# Designing a minibinder against a Rhizobiaceae response regulator

The target was a response regulator from Rhizobiaceae, or possibly one domain of it.

Target sequence: MNLPPEGGGPLSNLSALILEDAFLIAYEAEQALLELGANSVVIFQDLVEAVEAINRSDRFDLAVLDLSLSDGNSIEFAKTIKARGIPFVFTSGYAKPEEVATEFPDVPYLEKPYHFDRLKQVIQDLLKNR

Starting binder sequence: SYRRVMREFLAKLEEVKDRAGELSLEEIRRRAAALVDEAIDEMDPEGRRRFVEYLKRFLFRPVGGEFMARYAEARLAQ

All structures and binding effects described here were computed, and none was measured.

## Helix 3 and the loop beyond it

Round 1 examined Y54R in binder helix 3, where the tyrosine had packed against target Y27. The prediction was enhanced binding. Arginine kept that packing and added a salt bridge to target E30, probably because its long stem could lie along a ring while its charged tip reached an acid. Binder F58 also shifted from target F23 to I43, and binder F60 gained a backbone hydrogen bond to target Q45. This variant became the parent, the design on which later substitutions were made.

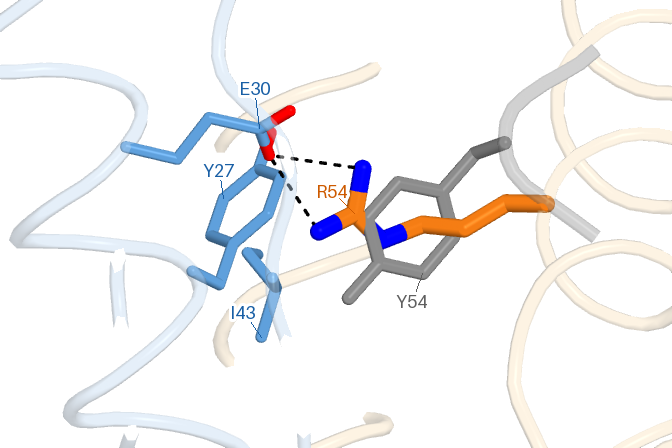
Y54R beside target Y27, E30 and I43, with the old side chain gray, the new one orange and target residues blue. In every panel, a dashed line is a polar contact in that particular model; the text goes by what most predictions agree on, which may be fewer bonds.

Round 2 made L59V in the binder loop, where leucine had rested on target E49. The predicted effect was weaker binding. Valine packed on target Q45 and made a backbone hydrogen bond to it, but binder F60 lost its own bond there and binder F58 left target I43. The branch close to valine's backbone may have shifted the loop unfavorably. Leucine stayed.

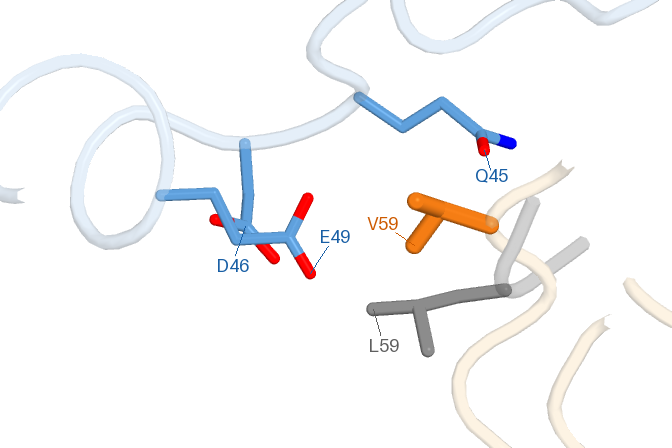
L59V with target Q45, D46 and E49.

Round 3 combined A32S, A34E and F60L. The alanines, in binder helix 2, had no stable target contact, while F60 in the loop packed on target F23 and bonded to Q45. The expected effect on affinity was strongly detrimental. Leucine still met F23 but lost the hydrogen bond, and the other two positions stayed off the target. F60L was the natural suspect, though changes in helix 2 could also have disturbed the fold. None was kept.

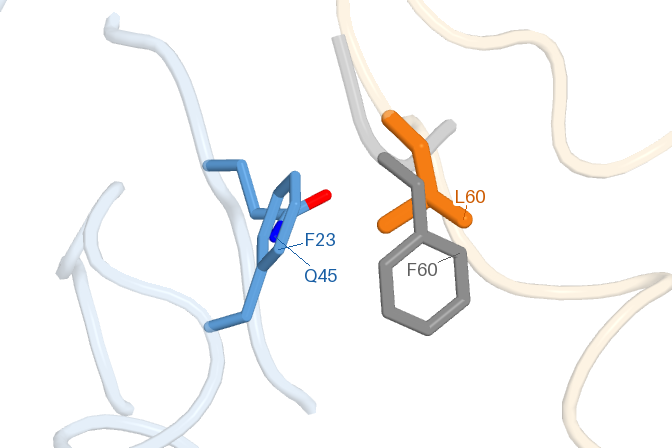
F60L with target F23 and Q45.

## Helix 1 and its neighbors around target F23

Round 4 introduced E14R in binder helix 1. The glutamate had packed on target A22 and F23 and hydrogen-bonded to the backbone of F23 and L24. This variant's computed binding was far weaker than the parent's. Arginine retained only the A22 contact. Backbone NH groups at the start of a helix suit a carboxylate acceptor, a role that arginine, a donor, presumably could not fill. E14 stayed.

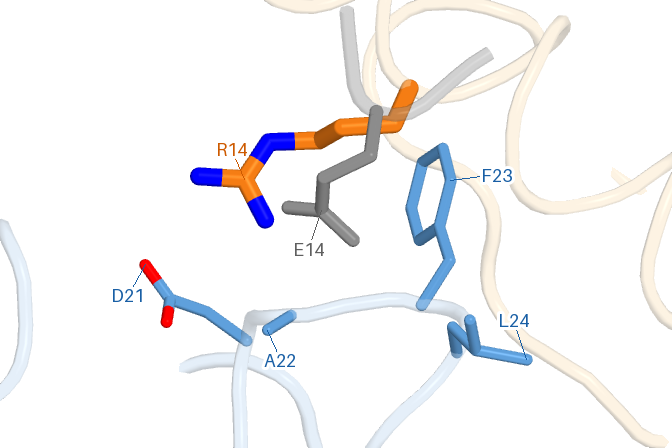
E14R with target D21, A22, F23 and L24.

Round 5 tried A11S in binder helix 1, where alanine only grazed target L24. Binding was predicted to be essentially unchanged. Serine made no lasting contact, and binder L59 came off target E49. Position 11 seemed too peripheral for so small a change to matter, and the parent was retained.

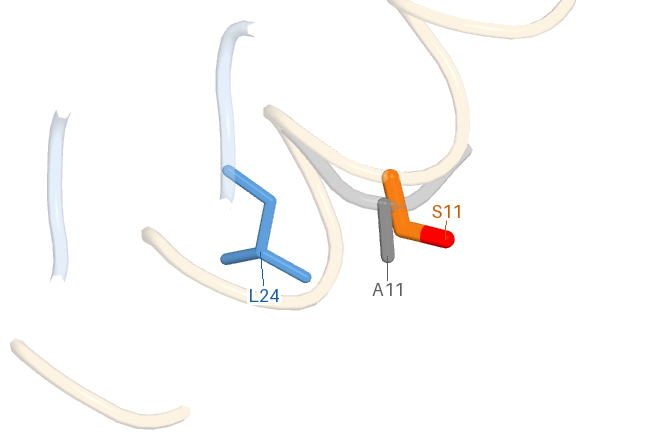
A11S with target L24.

Round 6 joined K17Y, R54K and L59F. In helix 1, binder K17 had packed on target F23 and hydrogen-bonded to the D21 backbone; binder R54 had engaged target Y27 and E30, and binder L59 target E49. According to the model, the trio probably lowered affinity a great deal. Y17 lost the D21 bond, and K54 kept the salt bridge but left Y27. F59 packed on target V42, F44 and E49 and bonded backbone to backbone with I43, while binder F60 lost its Q45 bond. The new contacts apparently did not repay the losses, but no single substitution could be blamed. All were dropped.

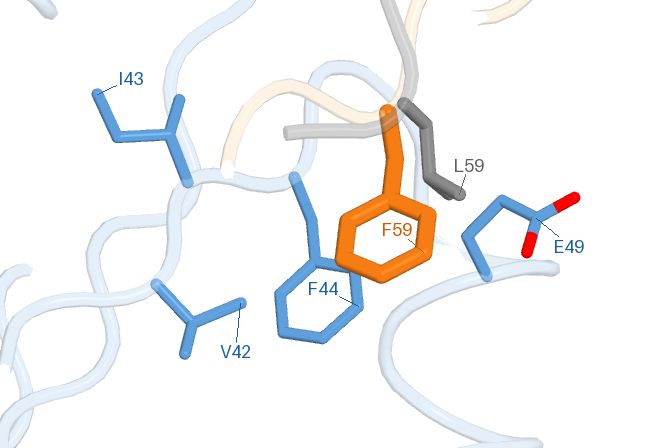
L59F with target V42, I43, F44 and E49, the old binder laid onto the new pose.

## Around target Y27 and I43

Round 7 looked at R54F, replacing the binder arginine that spanned target Y27 and E30. The prediction was reduced binding. Phenylalanine packed on Y27 but offered E30 no charge. Like the original tyrosine, it did only one of arginine's two jobs, which likely explained why both rings fared worse. R54 stayed.

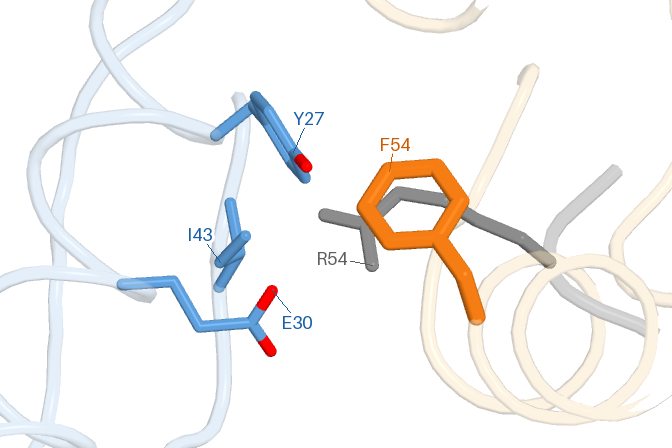
R54F with target Y27, E30 and I43.

Round 8 combined L10K, F58W and F60L. Binder L10, in helix 1, had nestled among target F23, L24 and Y27; in the binder loop, F58 touched target I43 and F60 engaged target F23 and Q45. The modelled effect was much weaker binding. No reliable bound arrangement emerged, so new contacts could not be read. Burying a lysine in a hydrophobic patch was a plausible cause, but its effect could not be separated from the others. The parent stood.

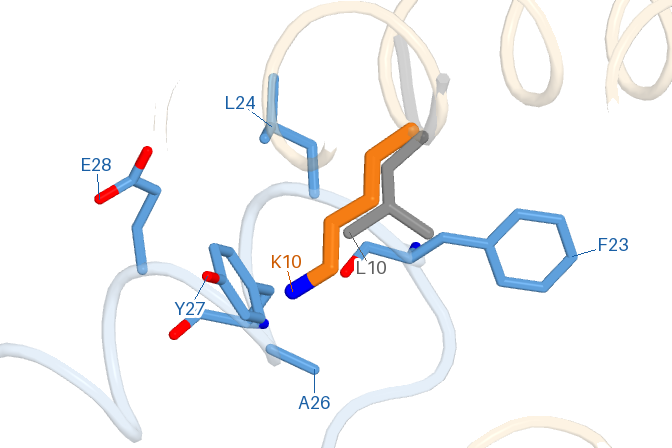
L10K with target F23, L24, A26, Y27 and E28, the variant laid onto the parent's pose.

Round 9 made F58A alone, removing the binder ring that lay on target I43. No real effect on affinity was expected. Alanine had no persistent contact, while binder R61 gained a backbone hydrogen bond to target Q45. Either the ring had contributed little or the new bond compensated. The substitution was not adopted.

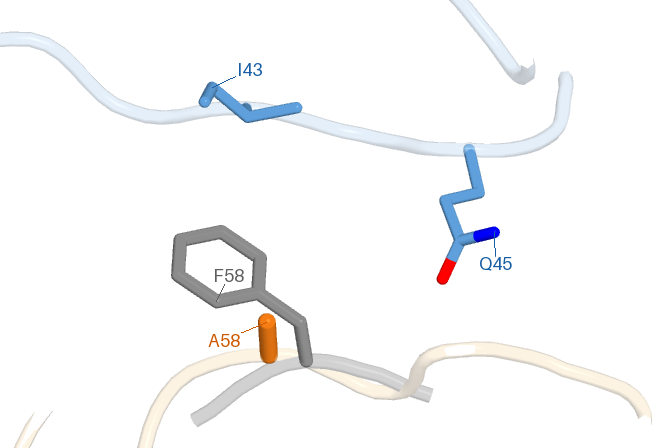
F58A with target I43 and Q45.

## The start of helix 1 and the binder loop

Round 10 introduced R3K in binder helix 1. Arginine had packed on target Y27 and Q31 and formed salt bridges with E28 and E35. The variant's modelled binding was on par with the parent's. Lysine merely brushed Y27 and Q31 and held neither salt bridge, suggesting that a positive charge near these acids sufficed without fixed pairing. R3 was retained.

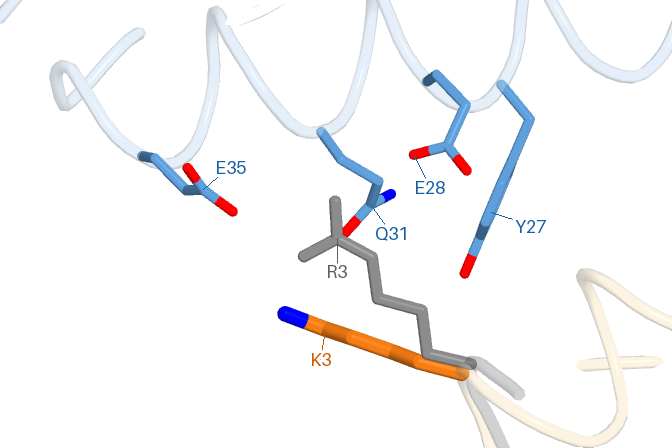
R3K with target Y27, E28, Q31 and E35.

Round 11 tested F60I, at the binder loop residue that engaged target F23 and Q45. It was predicted to weaken binding. Isoleucine still packed on F23 but, like leucine in round 3, lost the Q45 bond, and binder L59 left target E49. An aromatic ring against F23 may have positioned the loop backbone better than either aliphatic side chain. F60 stayed.

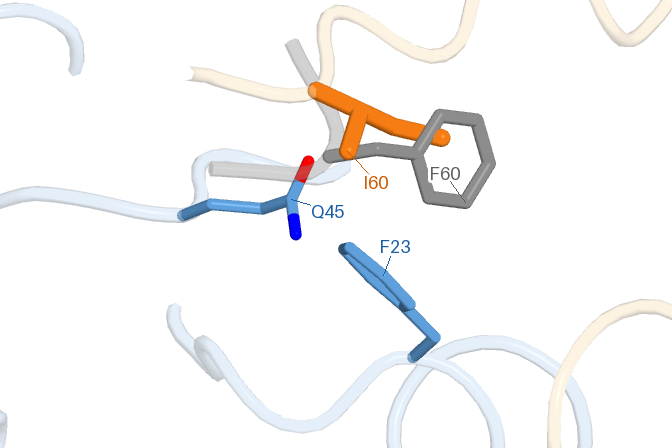
F60I with target F23 and Q45.

Round 12 made R3W, replacing the binder arginine that touched target Y27 and Q31 and paired with E28 and E35. By the model's account, affinity probably fell sharply. Tryptophan packed on Y27, E28 and Q31 without salt bridges, and binder R7, L10 and F58 lost packing on target E28, L24 and I43, respectively. Unlike lysine, it removed the charge, and its bulk may have displaced neighboring contacts. It was discarded.

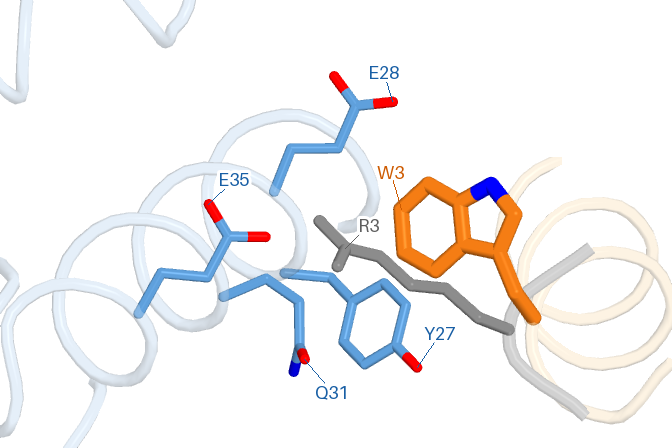
R3W with target Y27, E28, Q31 and E35.

Round 13 examined L59P, at the binder loop leucine resting on target E49. The prediction was enhanced binding. Proline only skimmed target Q45 and E49, but binder R61 gained a backbone hydrogen bond to Q45 and binder F60 kept its own. Because proline restricts the backbone, it may have held the loop in a binding shape that valine had not supported. This variant became the parent.

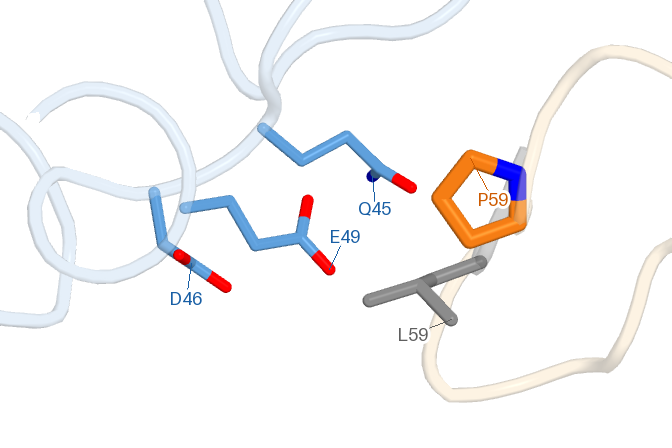
L59P with target Q45, D46 and E49.

Round 14 combined K12G in binder helix 1, L25E in helix 2 and F58H in the loop. Only F58 had a regular target partner, I43. The predicted effect was stronger binding. Histidine still packed on I43, and the other two remained out of contact. The contacts did not explain the gain, and no substitution could be credited alone. All three entered the new parent.

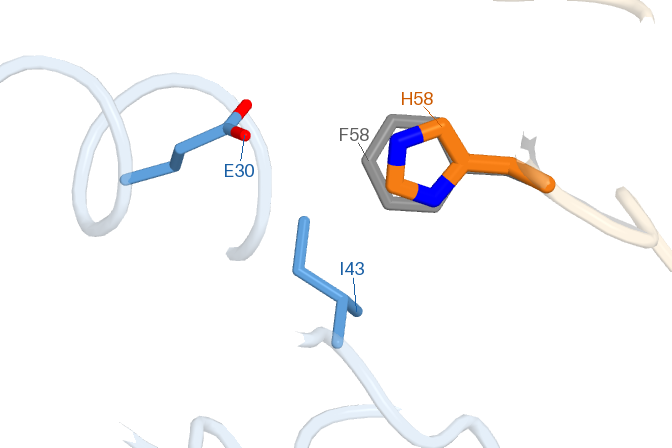
F58H with target E30 and I43.

## Along the target helix, from D21 to E35

Round 15 tried K17H alone, at the binder lysine that packed on target F23 and bonded to the D21 backbone. The expected effect on affinity was strongly detrimental. Histidine kept the packing but lost the bond, as tyrosine had in round 6. Lysine's long, flexible chain probably delivered a donor to the backbone carbonyl where neither ring could. K17 stayed.

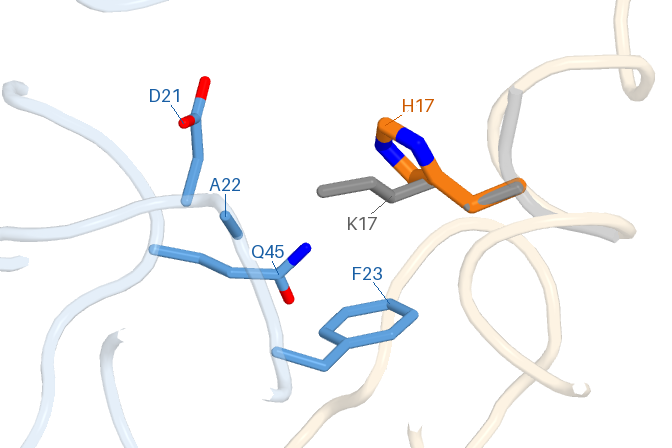
K17H with target D21, A22, F23 and Q45.

Round 16 introduced R3Q, where the binder arginine paired with target E28 and E35 and packed on Q31. This variant's computed binding was weaker than the parent's. Glutamine made only a hydrogen bond to target Y27. With lysine tolerated and both neutral replacements penalized, charge seemed to be what position 3 supplied. R3 stayed.

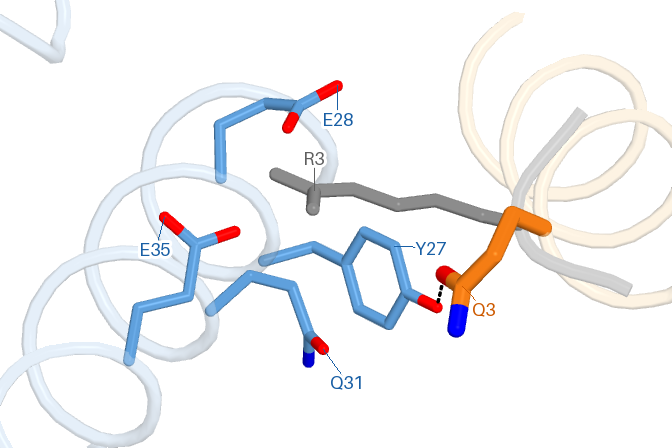
R3Q with target Y27, E28, Q31 and E35.

Round 17 made R57Y in binder helix 3, where arginine formed a salt bridge with target E30. It was predicted to weaken binding greatly. Tyrosine found no stable partner, and binder F60 lost its Q45 bond, although binder V63 now reached target F23. As at position 54, E30 appeared to favor a cation over a ring. R57 stayed.

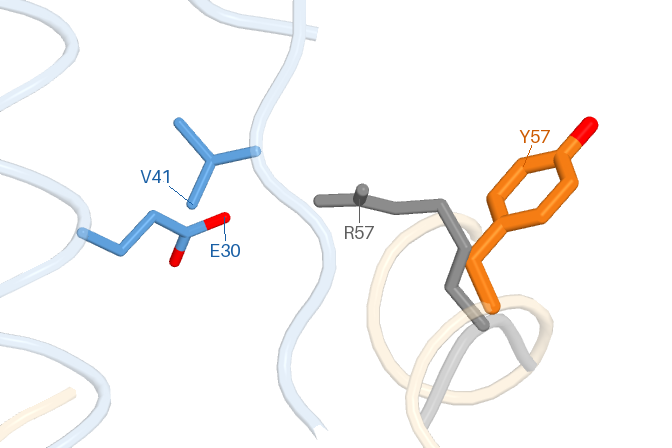
R57Y with target E30 and V41.

Round 18 tested Y2F in binder helix 1, where tyrosine lightly touched target Y27. In the model, it probably did not alter affinity. Phenylalanine made the same glancing contact, so the hydroxyl appeared dispensable. The parent was retained.

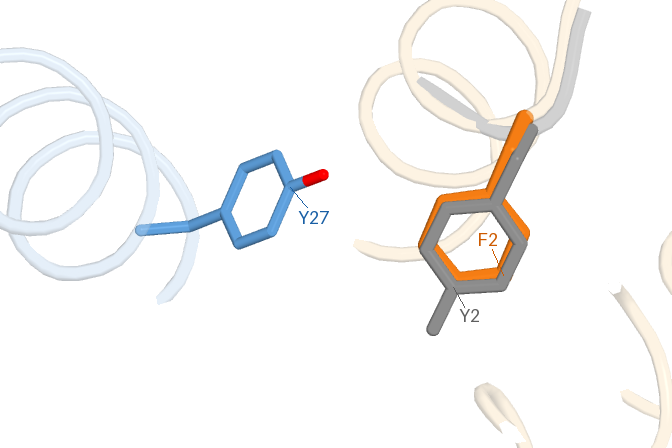
Y2F with target Y27.

## The whole interface

The best design was the round 14 variant, carrying K12G, L25E, Y54R, F58H and L59P. Its interface was confidently modelled, and its predicted binding was far stronger than the starting design's.

Final binder sequence: SYRRVMREFLAGLEEVKDRAGELSEEEIRRRAAALVDEAIDEMDPEGRRRFVERLKRHPFRPVGGEFMARYAEARLAQ

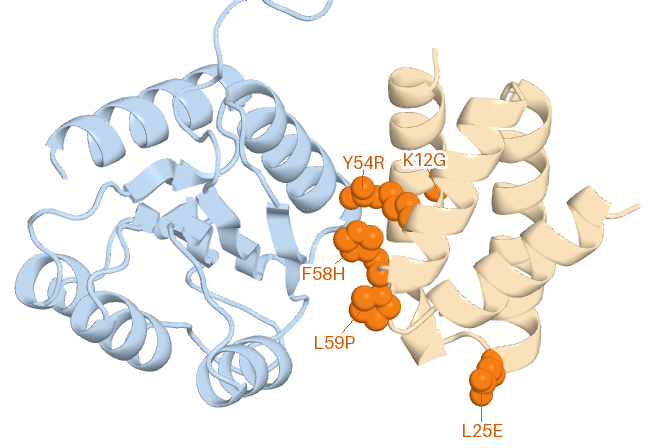
The final complex, with the target pale blue, the binder pale orange and side chains that differ from the start as orange spheres.

The predictions favored a hydrophobic center ringed by well-placed polar groups. Binder M6, L10, L13 and F60 covered target F23, L24 and Y27, with phenylalanine preferred to isoleucine at 60. Binder E14 and K17 served the target backbone from D21 to L24, apparently requiring an acidic acceptor and a long donor, respectively.

The target's acids favored positive partners: arginine or lysine at binder position 3, near E28 and E35, and arginines at 54 and 57 for E30. Binder R7 and R61, never varied, paired with target E28 and with D46 and E49, respectively. In the binder loop, proline was favored at 59, with backbone bonds from residues 60 and 61 to target Q45, while positions 2, 11 and 58 tolerated the single substitutions tried.

The predictions argued against reversing the charge at binder position 14, putting rings or neutral side chains in place of the cations at 3, 17, 54 and 57, and disturbing the bond from binder F60 to target Q45, whose loss always accompanied weaker computed binding.